# Tuning a minibinder against type-4 uracil-DNA glycosylase

A phenylalanine near the end of a helix is the landmark of this site on type-4 uracil-DNA glycosylase, a DNA repair enzyme. The binder is a helical protein of 70 residues. The structures and binding effects here are a model's predictions, plausible guesses that have not been measured.

Target: MSDINTCSDEIRACQLCALAKTRTLAVPGHGSVDAKILFVGEAPGANEDRQGIPFVGAAGQILDRMLKLIQLDRSAVFITNIVKCRPPNNRDPFPDEKEACSSYLDRQINMLNPYVIVPLGRHAASHWFPNEPISKIRAQPRQIGNLTLFPLYHPAAALHNGKLREAIQADFLKLGELLVTLSFNNRPTTRSTPEVTKDLYPSSDKTSSQMRML

Starting binder: DRRRRERMKREIRRLFRELRREMREMGDPEADRVARRIERLLEVVLEMDNEKIYRRFIEFLRRLIRRARR

Structure prediction before any mutation:
């Protein structure tokens, strides 16, 4: 089975759409291969393009603070975007660019097998919920097949609006509560499977085994 | 008001103590780790001084107690 690092190398060399001609560096994603939480933004910005790492600007600093609020950090999660290359002038990606790039996200989801996918902002959420405003669907678990989606406002929304900052904090607390609930439901059994034995908080792994619980 | 928030804070602490007792009775080796994560969320909730958040967290604790009793 291809690992997440092989997928990242393919993304770094990718020429499948026009964004490859204008990017500085592709931005595959960053985090733990054992992550049970996958954050998905829309596209890399200028800081991400220069560094090849997702969410490293001001919005990324807010994301880091929100993760800390619920006892997580970047090493415990995986962070990526719908498209892996920066659109010129930070425009929204075009539909053909999203389509060309979409197989990488599918592969990342399959390889990570996360318990929760967290689209960040309206544009990322529209990948799964194309006709729903983010304000209506945010911070509510939604099932699509075997995937749990938990859309949230983009962290950038907190930069200039104190009411949105409070809402984002409350939403991350709800995410923390969801993660506890999922760990409660995934308690070890006498016949556990490997996907059931992983921590929902996959920080430094001191207790890794098939029987581990979150 | 402030009195209502103080009553909700007391209820949150009471429910967490009840949940911790129920989790210990489950015999789950991960129970202490899960309880510590819940306690840290509780600390953040109590600092936010927000009645709506308190109400939601009370419901969350009640759901977990019901699950622990199964």
């Amino acid at each position: 089975m291809s690992d997440i690092n092989t997928c990242s190398d393919e993304i770094r060399a990718c020429q499948l759409c026009a964004l490859a001609k204008t990017r500085t560096l592709a931005v595959p994603g960053h985090g733990s291969v054992d992550a049970k939480i996958l954050f998905v933004g829309e596209a890399p910005g200028a800081n991400e393009d220069r560094q090849g790492i997702p969410f490293v600007g001001a919005a990324g600093q807010i994301l880091d603070r929100m993760l800390k609020l619920i006892q997580l950090d970047r090493s415990a999660v995986f962070i990526t975007n719908i498209v892996k290359c920066r659109p010129p002038n930070n425009r929204d990606p075009f539909p053909d660019e999203k389509e060309a790039c979409s197989s990488y996200l599918d592969r990342q989801i399959n390889m990570l097998n996360p318990y929760v996918i967290v689209p960040l902002g309206r544009h990322a959420a529209s990948h799964w919920f194309p006709n729903e405003p983010i304000s209506k669907i945010r911070a509510q678990p939604r099932q699509i097949g075997n995937l749990t989606l938990f859309p949230l406002y983009h962290p950038a929304a907190a930069l200039h609006n104190g009411k949105l900052r409070e809402a984002i904090q409350a939403d991350f607390l709800k995410l923390g509560e969801l993660l506890v609930t999922l760990s409660f439901n995934n308690r070890p059994t006498t016949r556990s499977t490997p996907e059931v034995t992983k921590d929902l908080y996959p920080s430094s792994d001191k207790t890794s085994s098939q029987m581990r619980m979150l | 008001d402030r009195r209502r928030r103080e009553r909700m804070k007391r209820e949150i602490r009471r429910l967490f103590r009840e949940l911790r007792r129920e989790m210990r009775e489950m015999g789950d080796p991960e129970a202490d780790r899960v309880a510590r994560r819940i306690e840290r969320l509780l600390e953040v909730v109590l600092e936010m001084d927000n009645e709506k958040i308190y109400r939601r967290f009370i419901e969350f604790l009640r759901r977990l107690i019901r699950r622990a009793r199964r």

That phenylalanine is the target's F184, initially surrounded by binder residues M23, V34, L64, R67 and A68. Its helix also presents L173, K174, E177 and V180, with target residues L69, I70 and Q71 alongside. Each variant is compared with the working design, the best so far.

## 1. A68S

A68, in the binder's third helix, rests against the target's F184. With A68S, predicted affinity is lower. The binder repositions and serine only grazes the ring, which probably suits a methyl group better than a hydroxyl. Alanine stays.

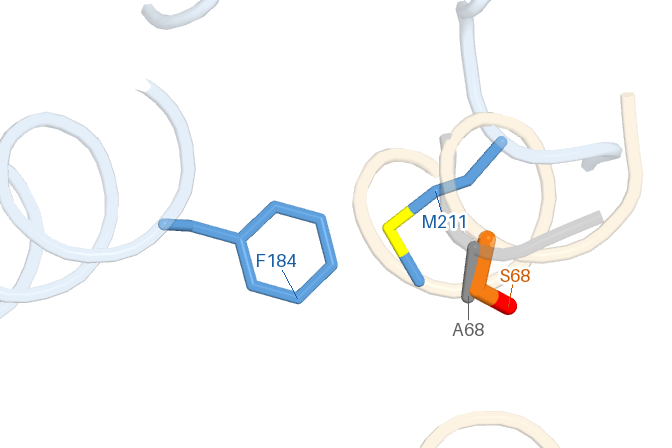
A68S near target F184 and M211, with the old binder overlaid on the new pose, the old side chain gray, the new one orange and target residues blue. The close-ups each come from a single predicted structure, whose polar contacts are dashed; a bond that most other predictions lack is treated as absent in the text.

## 2. F57Y

Binder F57, also in helix 3, lies against the target's E177. F57Y brings a large predicted loss and is dropped. The model cannot place this binder reliably, so there are no contacts to interpret. The added hydroxyl may simply have no room.

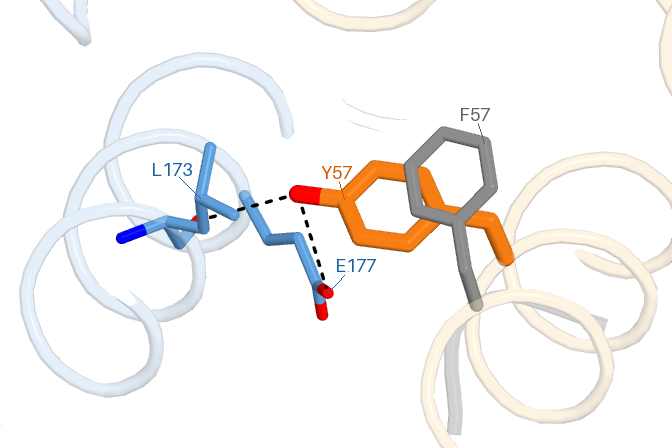
F57Y with target L173 and E177.

## 3. R56K

Next door, binder R56 leans on the target's K174 and forms a salt bridge with E177. R56K scores far below the working design. The bridge is gone, and the new lysine sits close to K174. Arginine is positive too, so the likely trouble is where lysine puts its charge. Arginine remains.

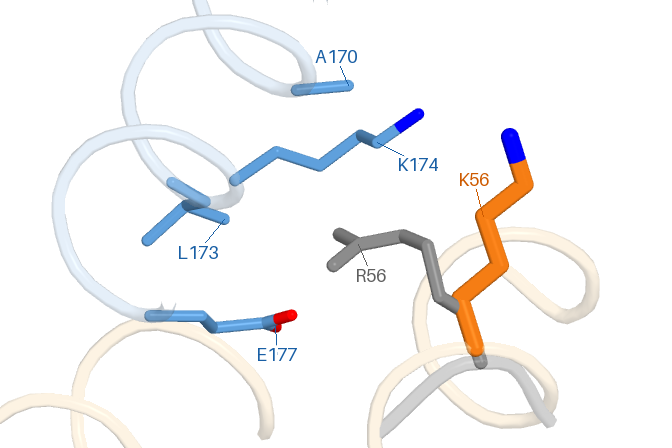
R56K with target A170, L173, K174 and E177.

## 4. R37L

R37, in binder helix 2, just brushes the target's Q71. R37L underperforms in silico and is discarded. Leucine does settle against target Q71 and V180, but the binder moves, and target L173 trades binder V44 and M48 for L41 and V45. That rearrangement may cost more than the new contacts provide.

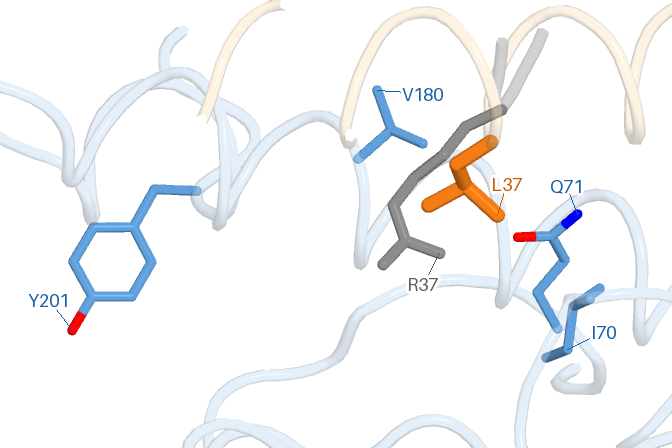
R37L with target I70, Q71, V180 and Y201.

## 5. R67M

Binder R67, late in helix 3, touches the target's F184 and hydrogen-bonds to N185. R67M gives a predicted gain and becomes the working design. In an adjusted pose, methionine contacts both residues without the hydrogen bond. A flexible, uncharged chain plausibly suits the aromatic surface better.

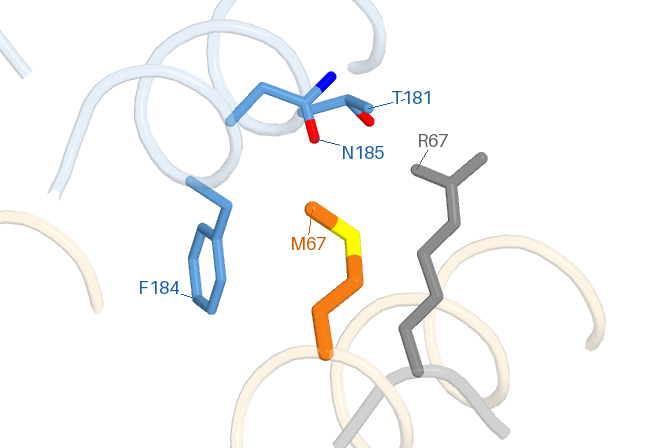
R67M with target T181, F184 and N185.

## 6. M67K

M67K replaces the methionine lying across target F184 and N185. This is expected to hurt binding, so methionine stays. Lysine keeps F184 but loses N185. Since arginine also trails methionine, positive charge appears unwelcome here.

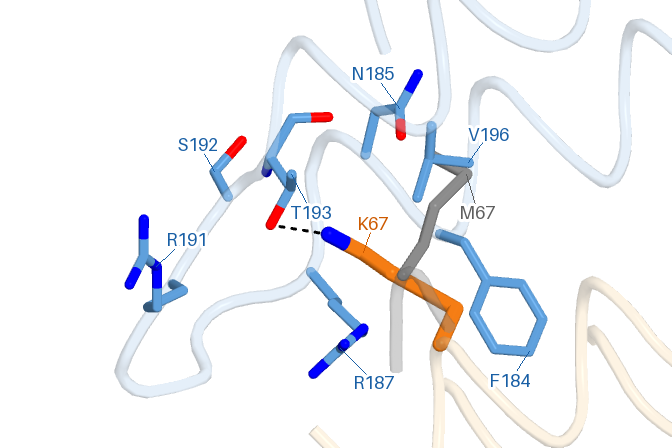
M67K with nearby target residues, including F184, N185 and R187.

## 7. R56Q

R56Q removes the binder arginine that contacts target K174 and pairs with E177. Predicted affinity is essentially unchanged, and R56 is retained.

Glutamine still touches K174 and hydrogen-bonds to the target's A170 backbone. Binder M48 and I53 pick up target Q169 and A170, respectively, while binder L41 loses G176 and binder K52 approaches the like-charged R138. The salt bridge thus seems replaceable, which suggests that lysine's problem was more than losing it.

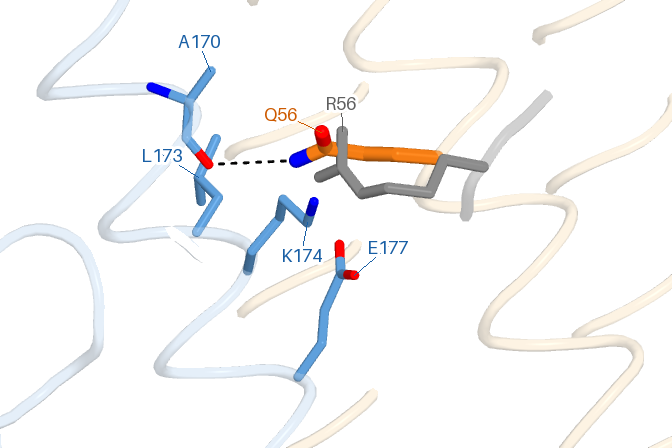
R56Q with target A170, L173, K174 and E177.

## 8. E30A+M48A+F60H

In binder helix 2, E30 has no lasting target contact and M48 lightly touches target Q169 and L173. F60, in helix 3, covers target E177 and V180. The combination scores far below the working design and is set aside.

Neither alanine engages the target. Histidine stays on E177 and hydrogen-bonds to its backbone, but gives up V180. As the binder moves, its L41 loses I70 and its M67 loses N185. Reduced hydrophobic coverage is a reasonable explanation, though no single replacement can be blamed.

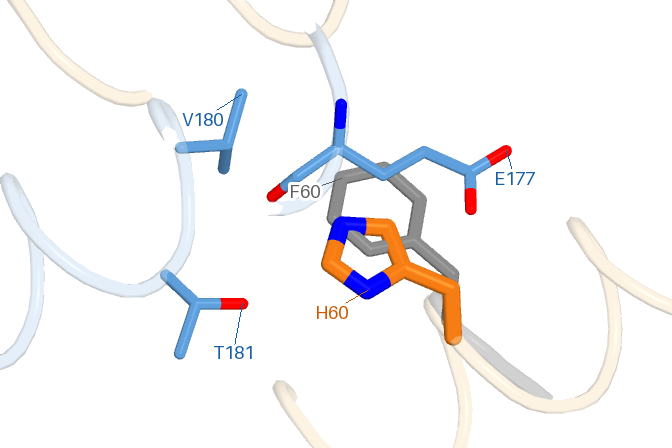
F60H with target E177, V180 and T181.

## 9. M26L+E30Y+I38V

M26, in binder helix 1, skims the target's loop at R187, T189 and T190. In helix 2, E30 makes no steady contact and I38 presses on target V180. Together, the replacements outperform the working design in silico, and all three carry forward.

The binder reseats, with L26 against F184, Y30 against P188 and V38 only grazing V180. Binder V34 also gains contact with F184, and M67 exchanges N185 for T181. Better enclosure of F184 may explain the result, but this variant cannot apportion credit.

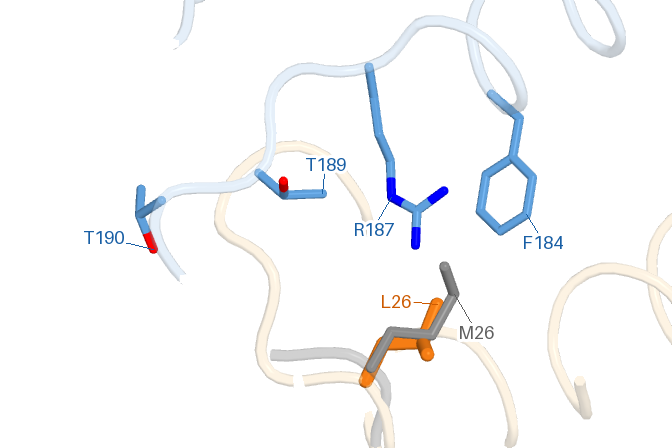
M26L with target F184, R187, T189 and T190.

## 10. F60I

F60I replaces only the binder ring spanning target E177 and V180. The predicted loss is large, so phenylalanine stays. Isoleucine holds E177 but misses V180. In the altered pose, binder M67 loses T181, and V45 takes over L173 from V44 and M48. Hydrophobicity alone seems insufficient: the ring's reach and shape probably matter.

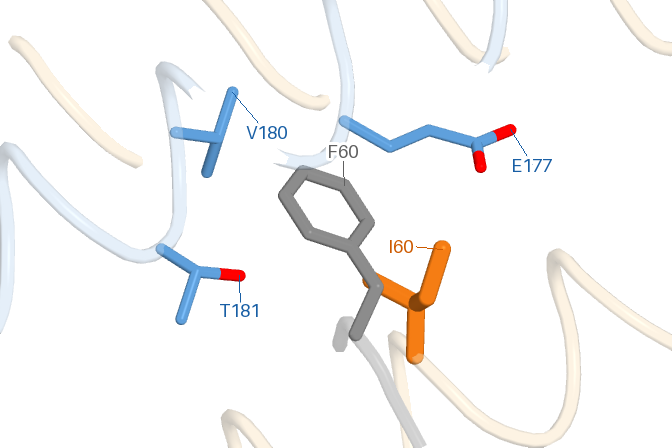
F60I with target E177, V180 and T181.

## 11. V38L+V44M+F57R

Binder V38 is in faint contact with target V180, V44 in helix 2 meets L69 and L173, and F57 sits on E177. Predicted affinity is much lower for this variant, and none of it is kept. No trustworthy binding arrangement emerges. Crowding or loss of the ring could be responsible, but the effects cannot be separated.

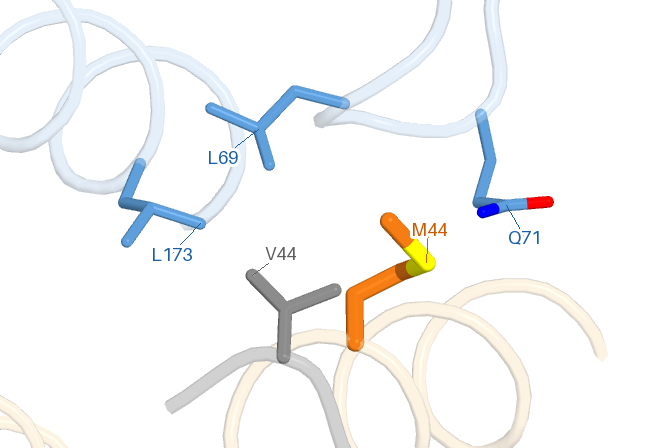
V44M with target L69, Q71 and L173.

## 12. R70A

R70, the binder's last residue, lies beyond helix 3 without a persistent target contact. R70A scores about level with the working design, which stands. Alanine makes no steady contact either, consistent with a position outside the interface.

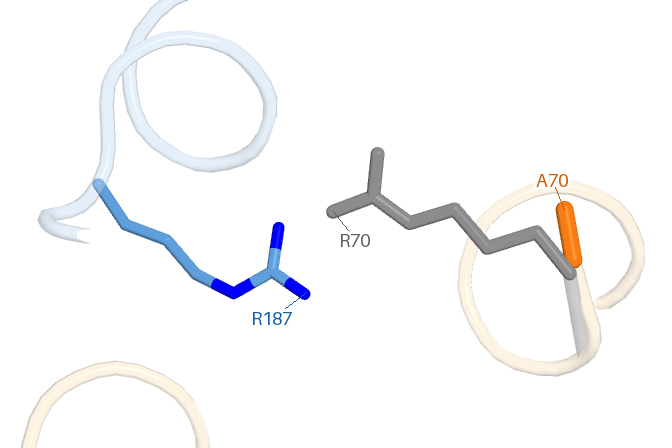
R70A with target R187.

## 13. Y30G

Binder Y30, early in helix 2, rests on the target's P188. Y30G is expected to help binding and enters the working design. Glycine only brushes target R187 and P188, and binder V44 loses L173, so the contacts do not explain the gain. Backbone freedom near the helix start might contribute. The tyrosine's contact appears dispensable.

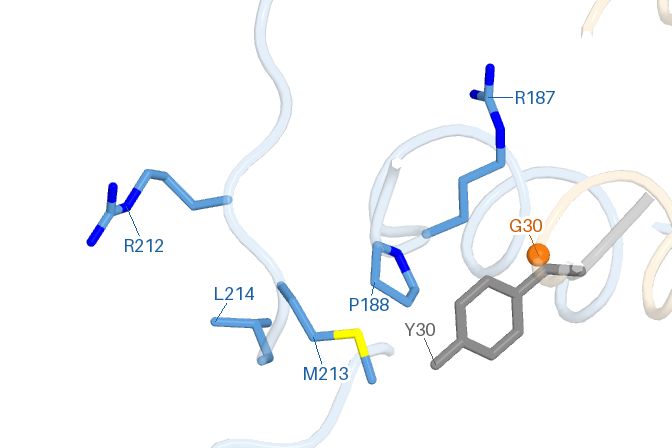
Y30G with nearby target residues, including R187 and P188.

## 14. V38I

V38I restores the original residue where the binder's valine skims target V180. The variant scores below the working design, so valine remains. Isoleucine regains firm contact with V180, but binder L64 loses F184. The extra bulk may keep the binder from seating well around that ring.

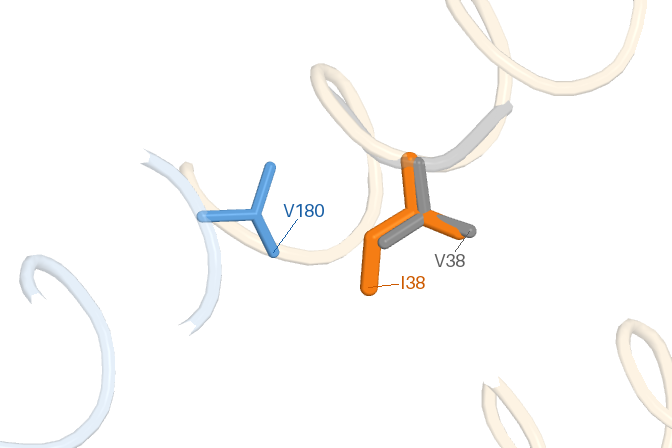
V38I with target V180.

## 15. G30E+D32L+M67Q

Binder G30 grazes target R187 and P188, its helix 2 neighbor D32 has no regular contact, and M67 meets T181 and F184. The set makes no appreciable predicted difference and is not adopted.

With the binder repositioned, E30 lies against R187, L32 stays clear of the target, and Q67 keeps F184 but loses T181. Binder V44 recovers L173. Each replacement may be tolerated, or gains and losses may cancel.

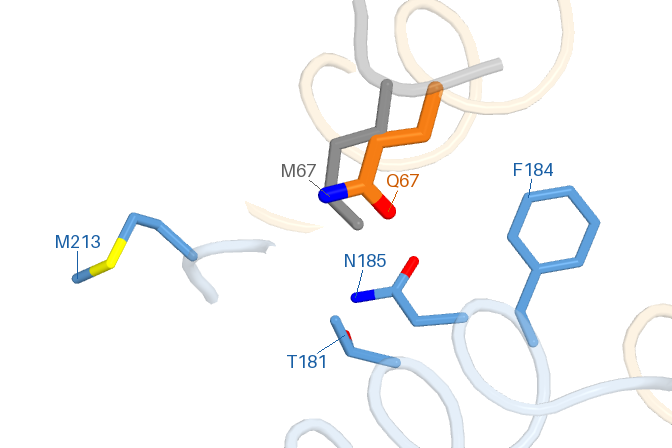
M67Q with target T181, F184, N185 and M213.

## What this target wants

The best design comes from variant 13 and carries M26L+E30G+I38V+R67M relative to the start. It scores far above the starting binder, with a confidently predicted interface.

Final binder: DRRRRERMKREIRRLFRELRREMRELGDPGADRVARRVERLLEVVLEMDNEKIYRRFIEFLRRLIRMARR

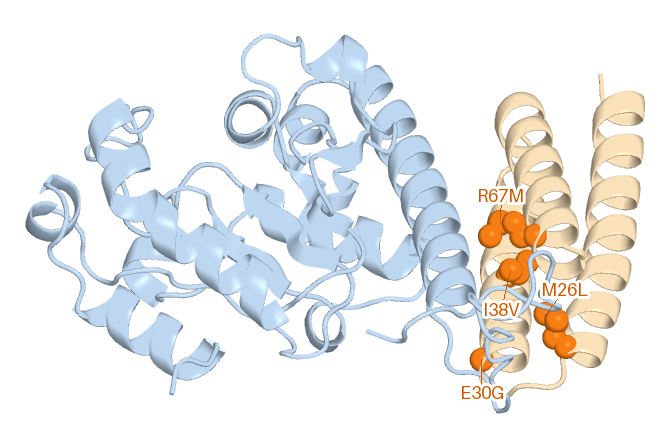
The final complex, with the target pale blue, the binder pale orange and side chains that differ from the start as orange spheres.

The predictions favor a nonpolar enclosure for the target's F184, built from binder M23, L26, V34, L64 and M67. They also favor phenylalanine at binder position 57, against E177, and at 60, across E177 and V180. Binder L41, V44, M48 and I53 extend the hydrophobic face over target I70, L69 and L173. At the edges, binder R40 meets Q71 and D28 forms a salt bridge with R187, although neither is varied here.

Binder position 56, beside the target's K174, accepts arginine or glutamine, while 30 does well with glycine and 38 with valine. The predictions argue against lysine at 56, positive charge at 67, serine at 68, leucine at 37 and giving up either phenylalanine. Above all, they favor a binder that seats well as a whole, since a fuller contact at one position can come with a loss elsewhere.